The target is a cytotoxin from an unclassified Chloroflexota bacterium, possibly just one domain of it: MKTVRVLVQPREAEVVRRLAPDPKKRVRAVLNALQDDPRLGEPLIGDLLGLWKVPVGQYRVVYRSRRRLVEIVSVGPRETIYIDLIRERRARGKG

The starting binder is a nanobody: QVQLVETGGGLVQPGGSLRLSCTASGFDVDLYEMTWYRQAPGKQRELVAVIYNLNDRTNYTDSVRGRFTISRDNTKNMVYLQMNSLKPEDTAVYYCNVEQLNSWGQGTQVTVSS

Folding the sequences together gives this model.
């Protein structure tokens, strides 16, 4: 079965839209590749367990994969993306 | 700012062809499912065609399958509807839509009449 759906929420789609042309092209290529191979990236550990990443130059594409669905969780600079995601998880109050 | 503008409608004889264009701004058309709807006088708006995000997969309502083709041009950020073998029952206002953003264009009138 060839179809894996890649879900990009409007917030993440807006981030991709605003990227400079070269990183934008490369991120789009990653999004397309995830339709064929959801294990393209590397799994994250610790506070971000359950998420995966794909490096794209100075950017990272962070996603969750389950069955036939890849959900894009975040697209952003490598320097801040993990810290921002950890803060976001903690702000949701693990409880 | 999300905007959709449909163009290409007009008056055409049965059996003729038209190509509708939808110019999108404020979002990238390849990251969203893009849809053409139509509304004939006195009828409810109905789905005509859809092109799915990130790939070339499409789907059509039965009455237009084989006659209409939806496509997009990511470079121009546009979506098209090629309408061939037009029939009087295709007469309607045609709308471009991105459902995830709840955004619609103002529509373009297609009239098929002898």

The site spans a helical surface (target P10, A13, E14, V16, R17, K24, R28, L31, N32 and Q35), a strand (R5 and V6) and loop residues M1, K2 and V8. The binder's CDR1 meets the helices with acidic and hydrophobic side chains, CDR2 reaches target V6, L31 and Q35, and L101 in CDR3 rests on target P10. Numbering runs sequentially along each chain, without an antibody scheme.

All structures and binding outcomes here are computed predictions, not measurements. Each step mutates the parent, the best design so far.

## Step 1: F27T+N55D

F27 in CDR1 grazes target R17, and N55 in CDR2 hydrogen-bonds to target Q35. F27T+N55D appears to impair predicted binding, and no reliable pose emerges. Losing either an aromatic ring that may support the loop or a hydrogen-bond donor could be responsible.

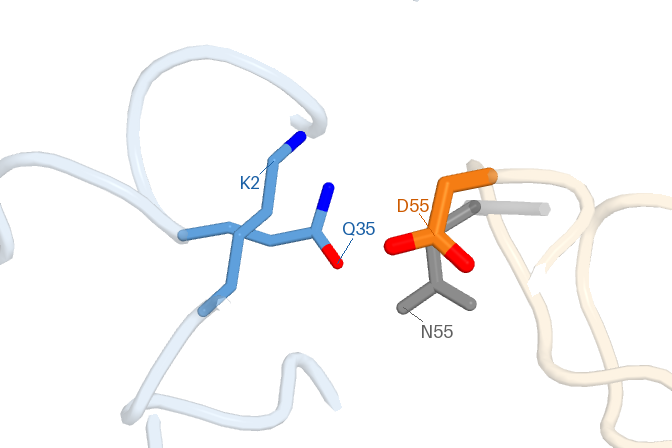
N55D near target K2 and Q35, with the old side chain gray, the new one orange and target residues blue. These views use one predicted model apiece and draw its polar contacts as dashes; the text goes by what most predictions agree on, which may be fewer bonds.

## Step 2: L54V

L54 in CDR2 lies against target V6 and L31. The complex with L54V is predicted to be looser than with the parent, and its arrangement is uncertain. Valine is hydrophobic too, but probably too short to span this patch.

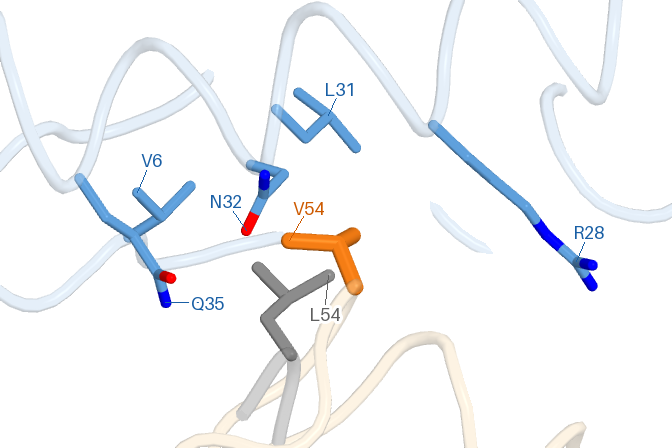
L54V beside target V6, L31 and Q35.

## Step 3: L54E+N55L

These mutations replace both the leucine on target V6 and L31 and the asparagine bonded to target Q35. Predicted binding is diminished, with no dependable pose. Either could hurt, since one brings charge to a greasy patch and the other removes a polar partner.

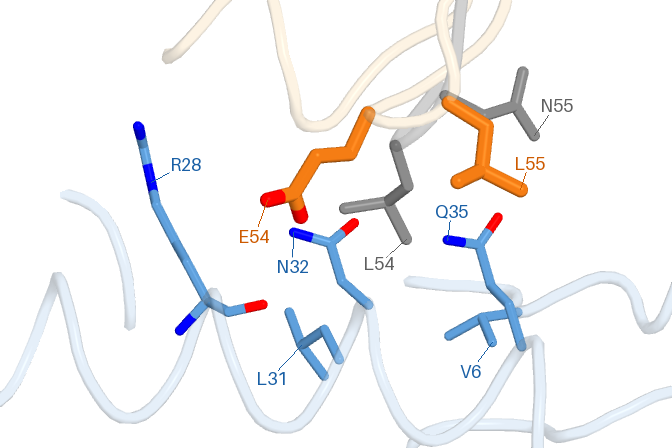
L54E+N55L overlaid on the parent's pose, near target V6, L31 and Q35.

## Step 4: D30E

D30 in CDR1 forms a salt bridge with target R28. D30E increases predicted affinity and becomes the parent. E30 keeps the bridge and adds a hydrogen bond to target N32, although binder D28 loses its own bridge to R28. The extra methylene probably lets the acid reach both partners.

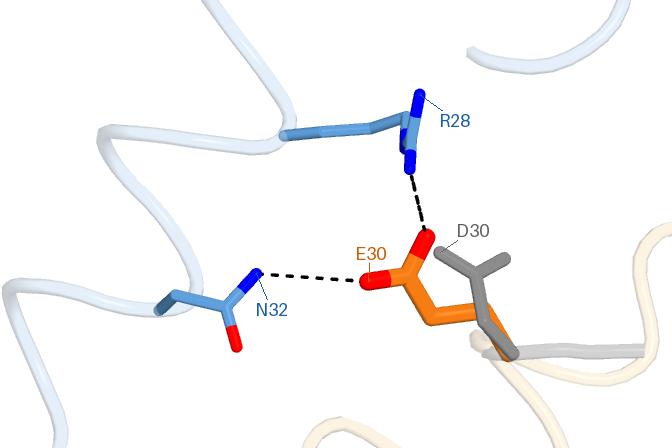
D30E with target R28 and N32.

## Step 5: Y52R+D56G

Neither Y52 nor D56, both in CDR2, has a steady contact with the target. Y52R+D56G appears to improve predicted binding greatly, and both are carried forward.

R52 lies against target R5 despite their like charges, while G56 makes no lasting contact. Binder L54 now also touches target N32 and Q35, and the N55 backbone hydrogen-bonds to Q35. The loop may settle more snugly, helped by glycine's flexibility or arginine's long chain, but neither mutation can be credited alone.

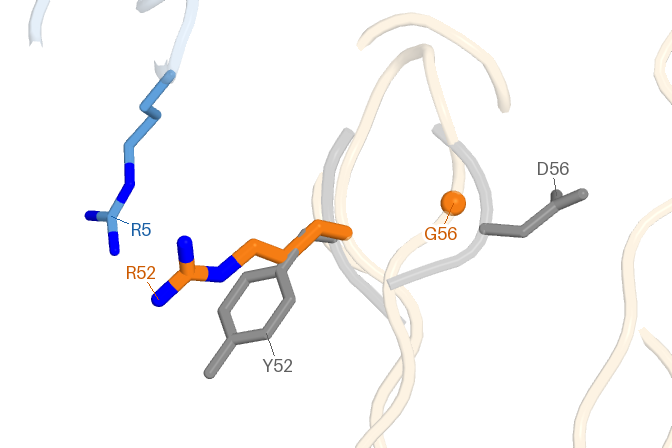
Y52R+D56G with target R5.

## Step 6: L54Q

L54 now nestles among target V6, L31, N32 and Q35. The modelled complex with L54Q is likely much looser than with the parent, and the binder has no convincing placement. Glutamine has the reach, but its amide probably suits the valine and leucine poorly.

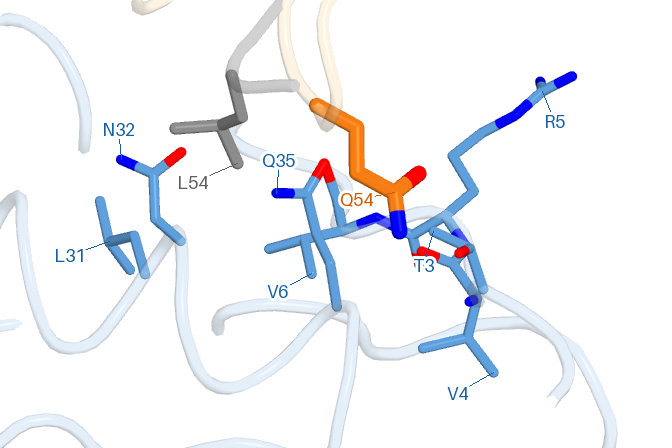
L54Q overlaid on the parent's pose, among target V6, L31, N32 and Q35.

## Step 7: N53L

N53 in CDR2 hydrogen-bonds to the backbone of target V6. With N53L, predicted binding is sharply diminished and the pose becomes unreliable. Leucine is similar in size but has no polar group, so it likely leaves that backbone without a partner.

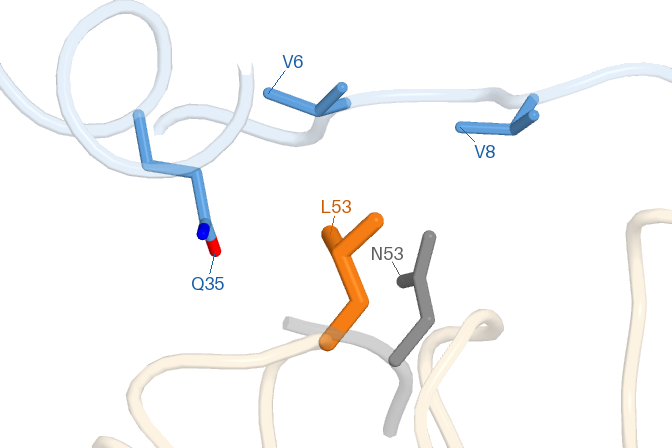
N53L near target V6, V8 and Q35.

## Step 8: R52S+N55P

R52 leans on target R5, while N55 touches target Q35 and bonds to it through the backbone. R52S+N55P greatly decreases predicted affinity, leaving no trustworthy pose. Serine gives up reach, and proline restricts the loop and lacks a backbone NH, so either may be the cause.

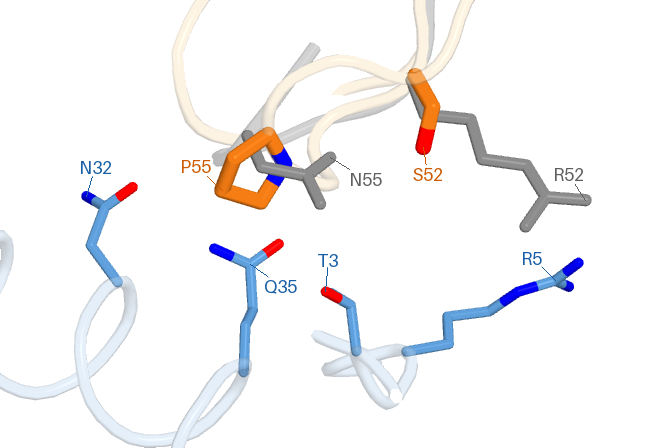
R52S+N55P overlaid on the parent's pose, near target R5, N32 and Q35.

## Step 9: Y32R

Y32 in CDR1 covers target P10 and A13. Y32R appears to impair predicted binding severely. R32 touches only P10, and binder L101 loses its hold on that proline. A flexible, charged chain seems a poor substitute for a flat ring on this nonpolar surface.

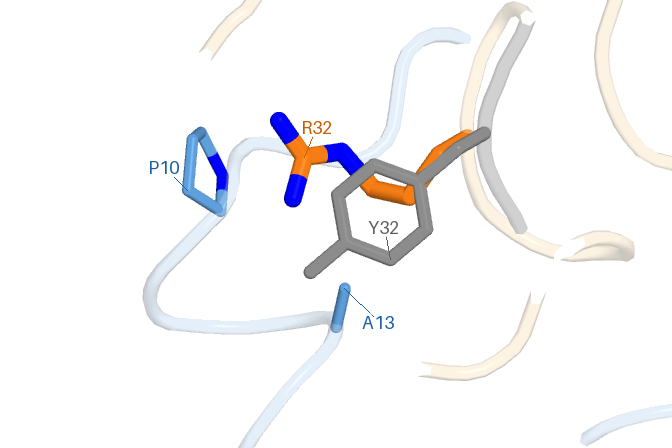
Y32R with target P10 and A13.

## Step 10: G26D+L54S

The backbone of G26 in CDR1 hydrogen-bonds to target R17, and L54 sits against target V6, L31, N32 and Q35. The complex with G26D+L54S is expected to be far looser, and no clear pose forms. The earlier L54 mutations make the small, polar serine the likelier cause, though it is not tested alone.

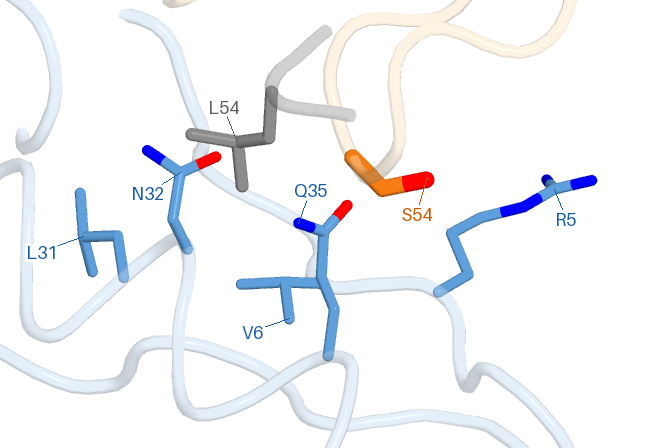
L54S overlaid on the parent's pose, near target V6, L31, N32 and Q35.

## Step 11: G26N+R57G

G26 offers its backbone to target R17, while R57 in CDR2 has no steady partner on the target. Predicted binding is enhanced with G26N+R57G, making this the parent.

N26 keeps the backbone bond, and G57 brushes target M1. Binder N55 trades its contacts with target Q35 for a hydrogen bond to target N32. Removing a positive charge near this basic target, or freeing CDR2, may help, but the effect cannot be separated from that of G26N.

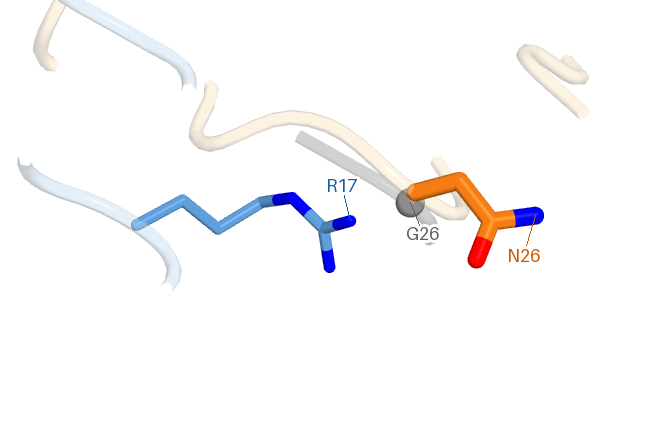
G26N with target R17.

## Step 12: D28Y+R52Y

D28 in CDR1 touches target R17 and forms a salt bridge with target K24, while R52 lies along target M1 and R5. D28Y+R52Y decreases predicted affinity steeply, and the pose is uncertain. Tyrosine cannot replace the salt bridge, and reverting position 52 may also undo part of step 5.

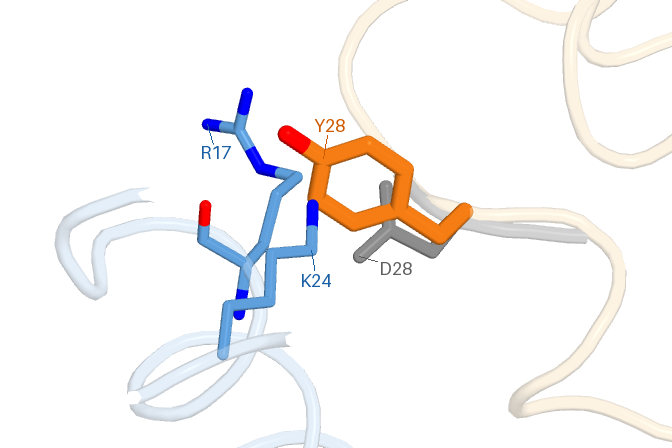
D28Y overlaid on the parent's pose, beside target R17 and K24.

## Step 13: N26G+Q100Y

N26 has the backbone bond to target R17, and Q100 in CDR3 skims target V8 and P10. N26G+Q100Y appears to weaken predicted binding greatly.

G26 only grazes target E14 and R17, while Y100 meets target L7. New hydrogen bonds link binder R52, N55 and G56 to target K2, N32 and Q35, respectively. These contacts do not explain so large a drop.

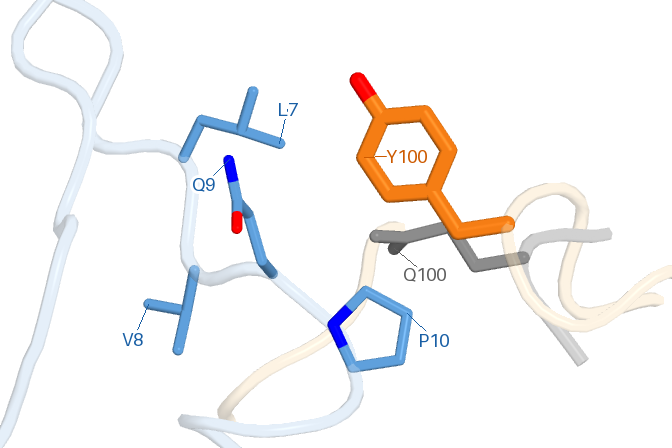
Q100Y near target L7, V8 and P10.

## Step 14: N26D+F27M

N26 bonds to target R17 through its backbone, and F27 lightly touches the same arginine. The complex with N26D+F27M is predicted to be about as tight as with the parent, which stays.

D26 loses the bond and only brushes target E14 and R17, M27 still grazes R17, and the N55 backbone regains its bond to target Q35. The backbone bond at position 26 therefore seems dispensable, or at least replaceable.

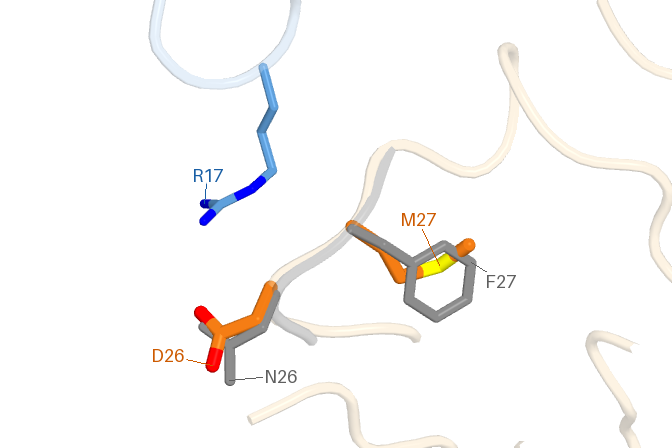
N26D+F27M with target R17.

## Step 15: Y32N

The parent's Y32 rests on target P10 and A13. With Y32N, predicted binding is greatly diminished.

The pose shifts, and the new asparagine touches target V8 and hydrogen-bonds to its backbone. Binder L31, E33 and N53 gain contacts, but N26 and D28 lose their grip on target R17 and K24. The ring probably helps hold CDR1 in place on the helices.

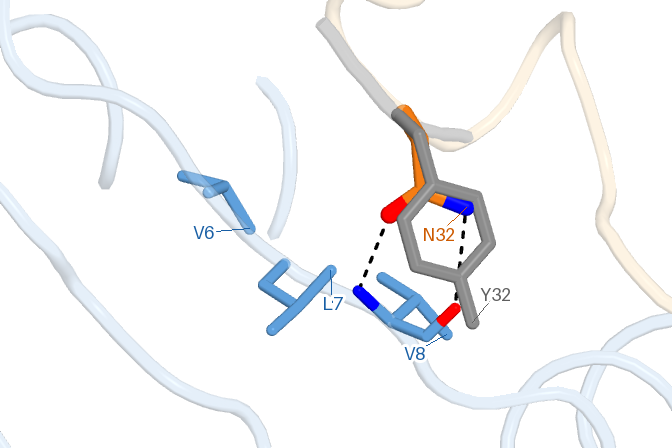
Y32N near target V6, L7 and V8, with the parent overlaid on the new pose.

## Step 16: Y32V

Here valine replaces the ring on target P10 and A13. Y32V decreases predicted affinity substantially.

V32 only skims target V8, Q9, P10 and A13. Binder D28 gains a salt bridge with target R17, and N26 and F27 find new packing, but the hydrogen bonds from N26 and N55 disappear. Hydrophobicity alone seems insufficient without the ring's breadth.

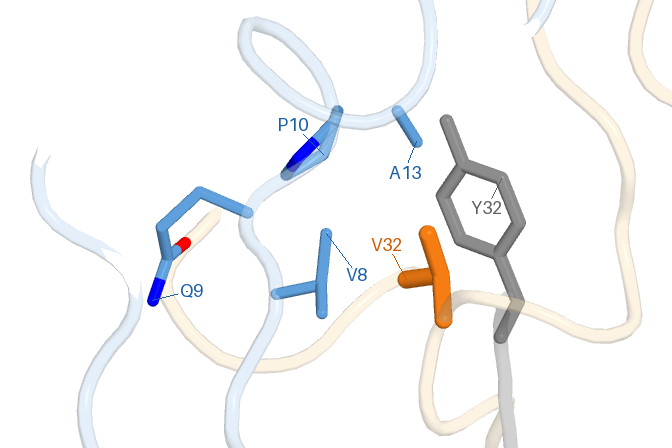
Y32V with target V8, P10 and A13.

## Step 17: N26G+R52Y

N26 bonds to target R17, and R52 contacts target M1 and R5. N26G+R52Y appears to impair predicted binding heavily, with no reliable pose. Both restore starting residues, so these positions may depend on the surrounding mutations. Neither reversion is tested alone.

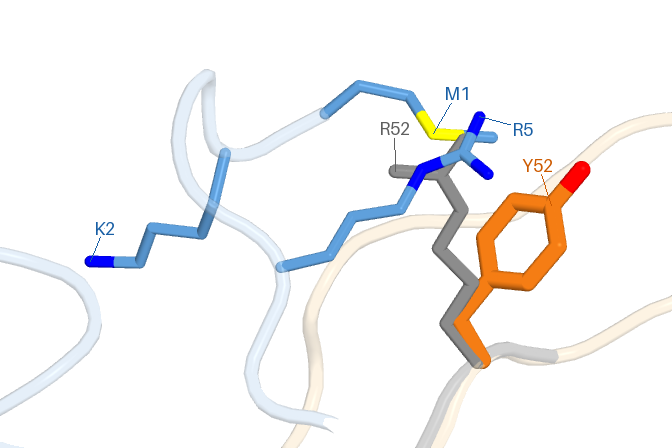
R52Y overlaid on the parent's pose, near target M1, K2 and R5.

## What the target wants

The best design comes from step 11 and carries G26N+D30E+Y52R+D56G+R57G. It has a confidently modelled interface and is predicted to bind far better than the start.

Its sequence is: QVQLVETGGGLVQPGGSLRLSCTASNFDVELYEMTWYRQAPGKQRELVAVIRNLNGGTNYTDSVRGRFTISRDNTKNMVYLQMNSLKPEDTAVYYCNVEQLNSWGQGTQVTVSS

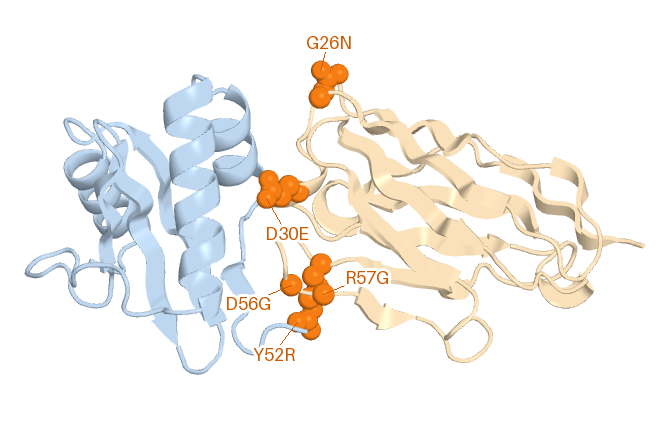
The final complex, with the target pale blue, the binder pale orange and side chains that differ from the start as orange spheres.

The predictions favor two nonpolar anchors on the binder: a broad ring at 32 over target P10 and A13, and leucine at 54 against target V6 and L31. Binder L31 and L101 add packing, though neither is varied. Beside these anchors, N53 supplies an amide for the target V6 backbone, and N55 a polar partner for target N32 or Q35.

Acids suit the target's basic helical surface, with binder D28 facing K24 and the longer E30 facing R28. R52, G56 and G57 are favored in CDR2, although their evidence comes only from paired mutations. Positions 26 and 27 allow some variation.

The changes to avoid, on these predictions, are shortening position 54 or making it polar, removing the ring at 32, and replacing the amide at 53 with a hydrophobic group. New contacts elsewhere do not appear to make up for a lost anchor.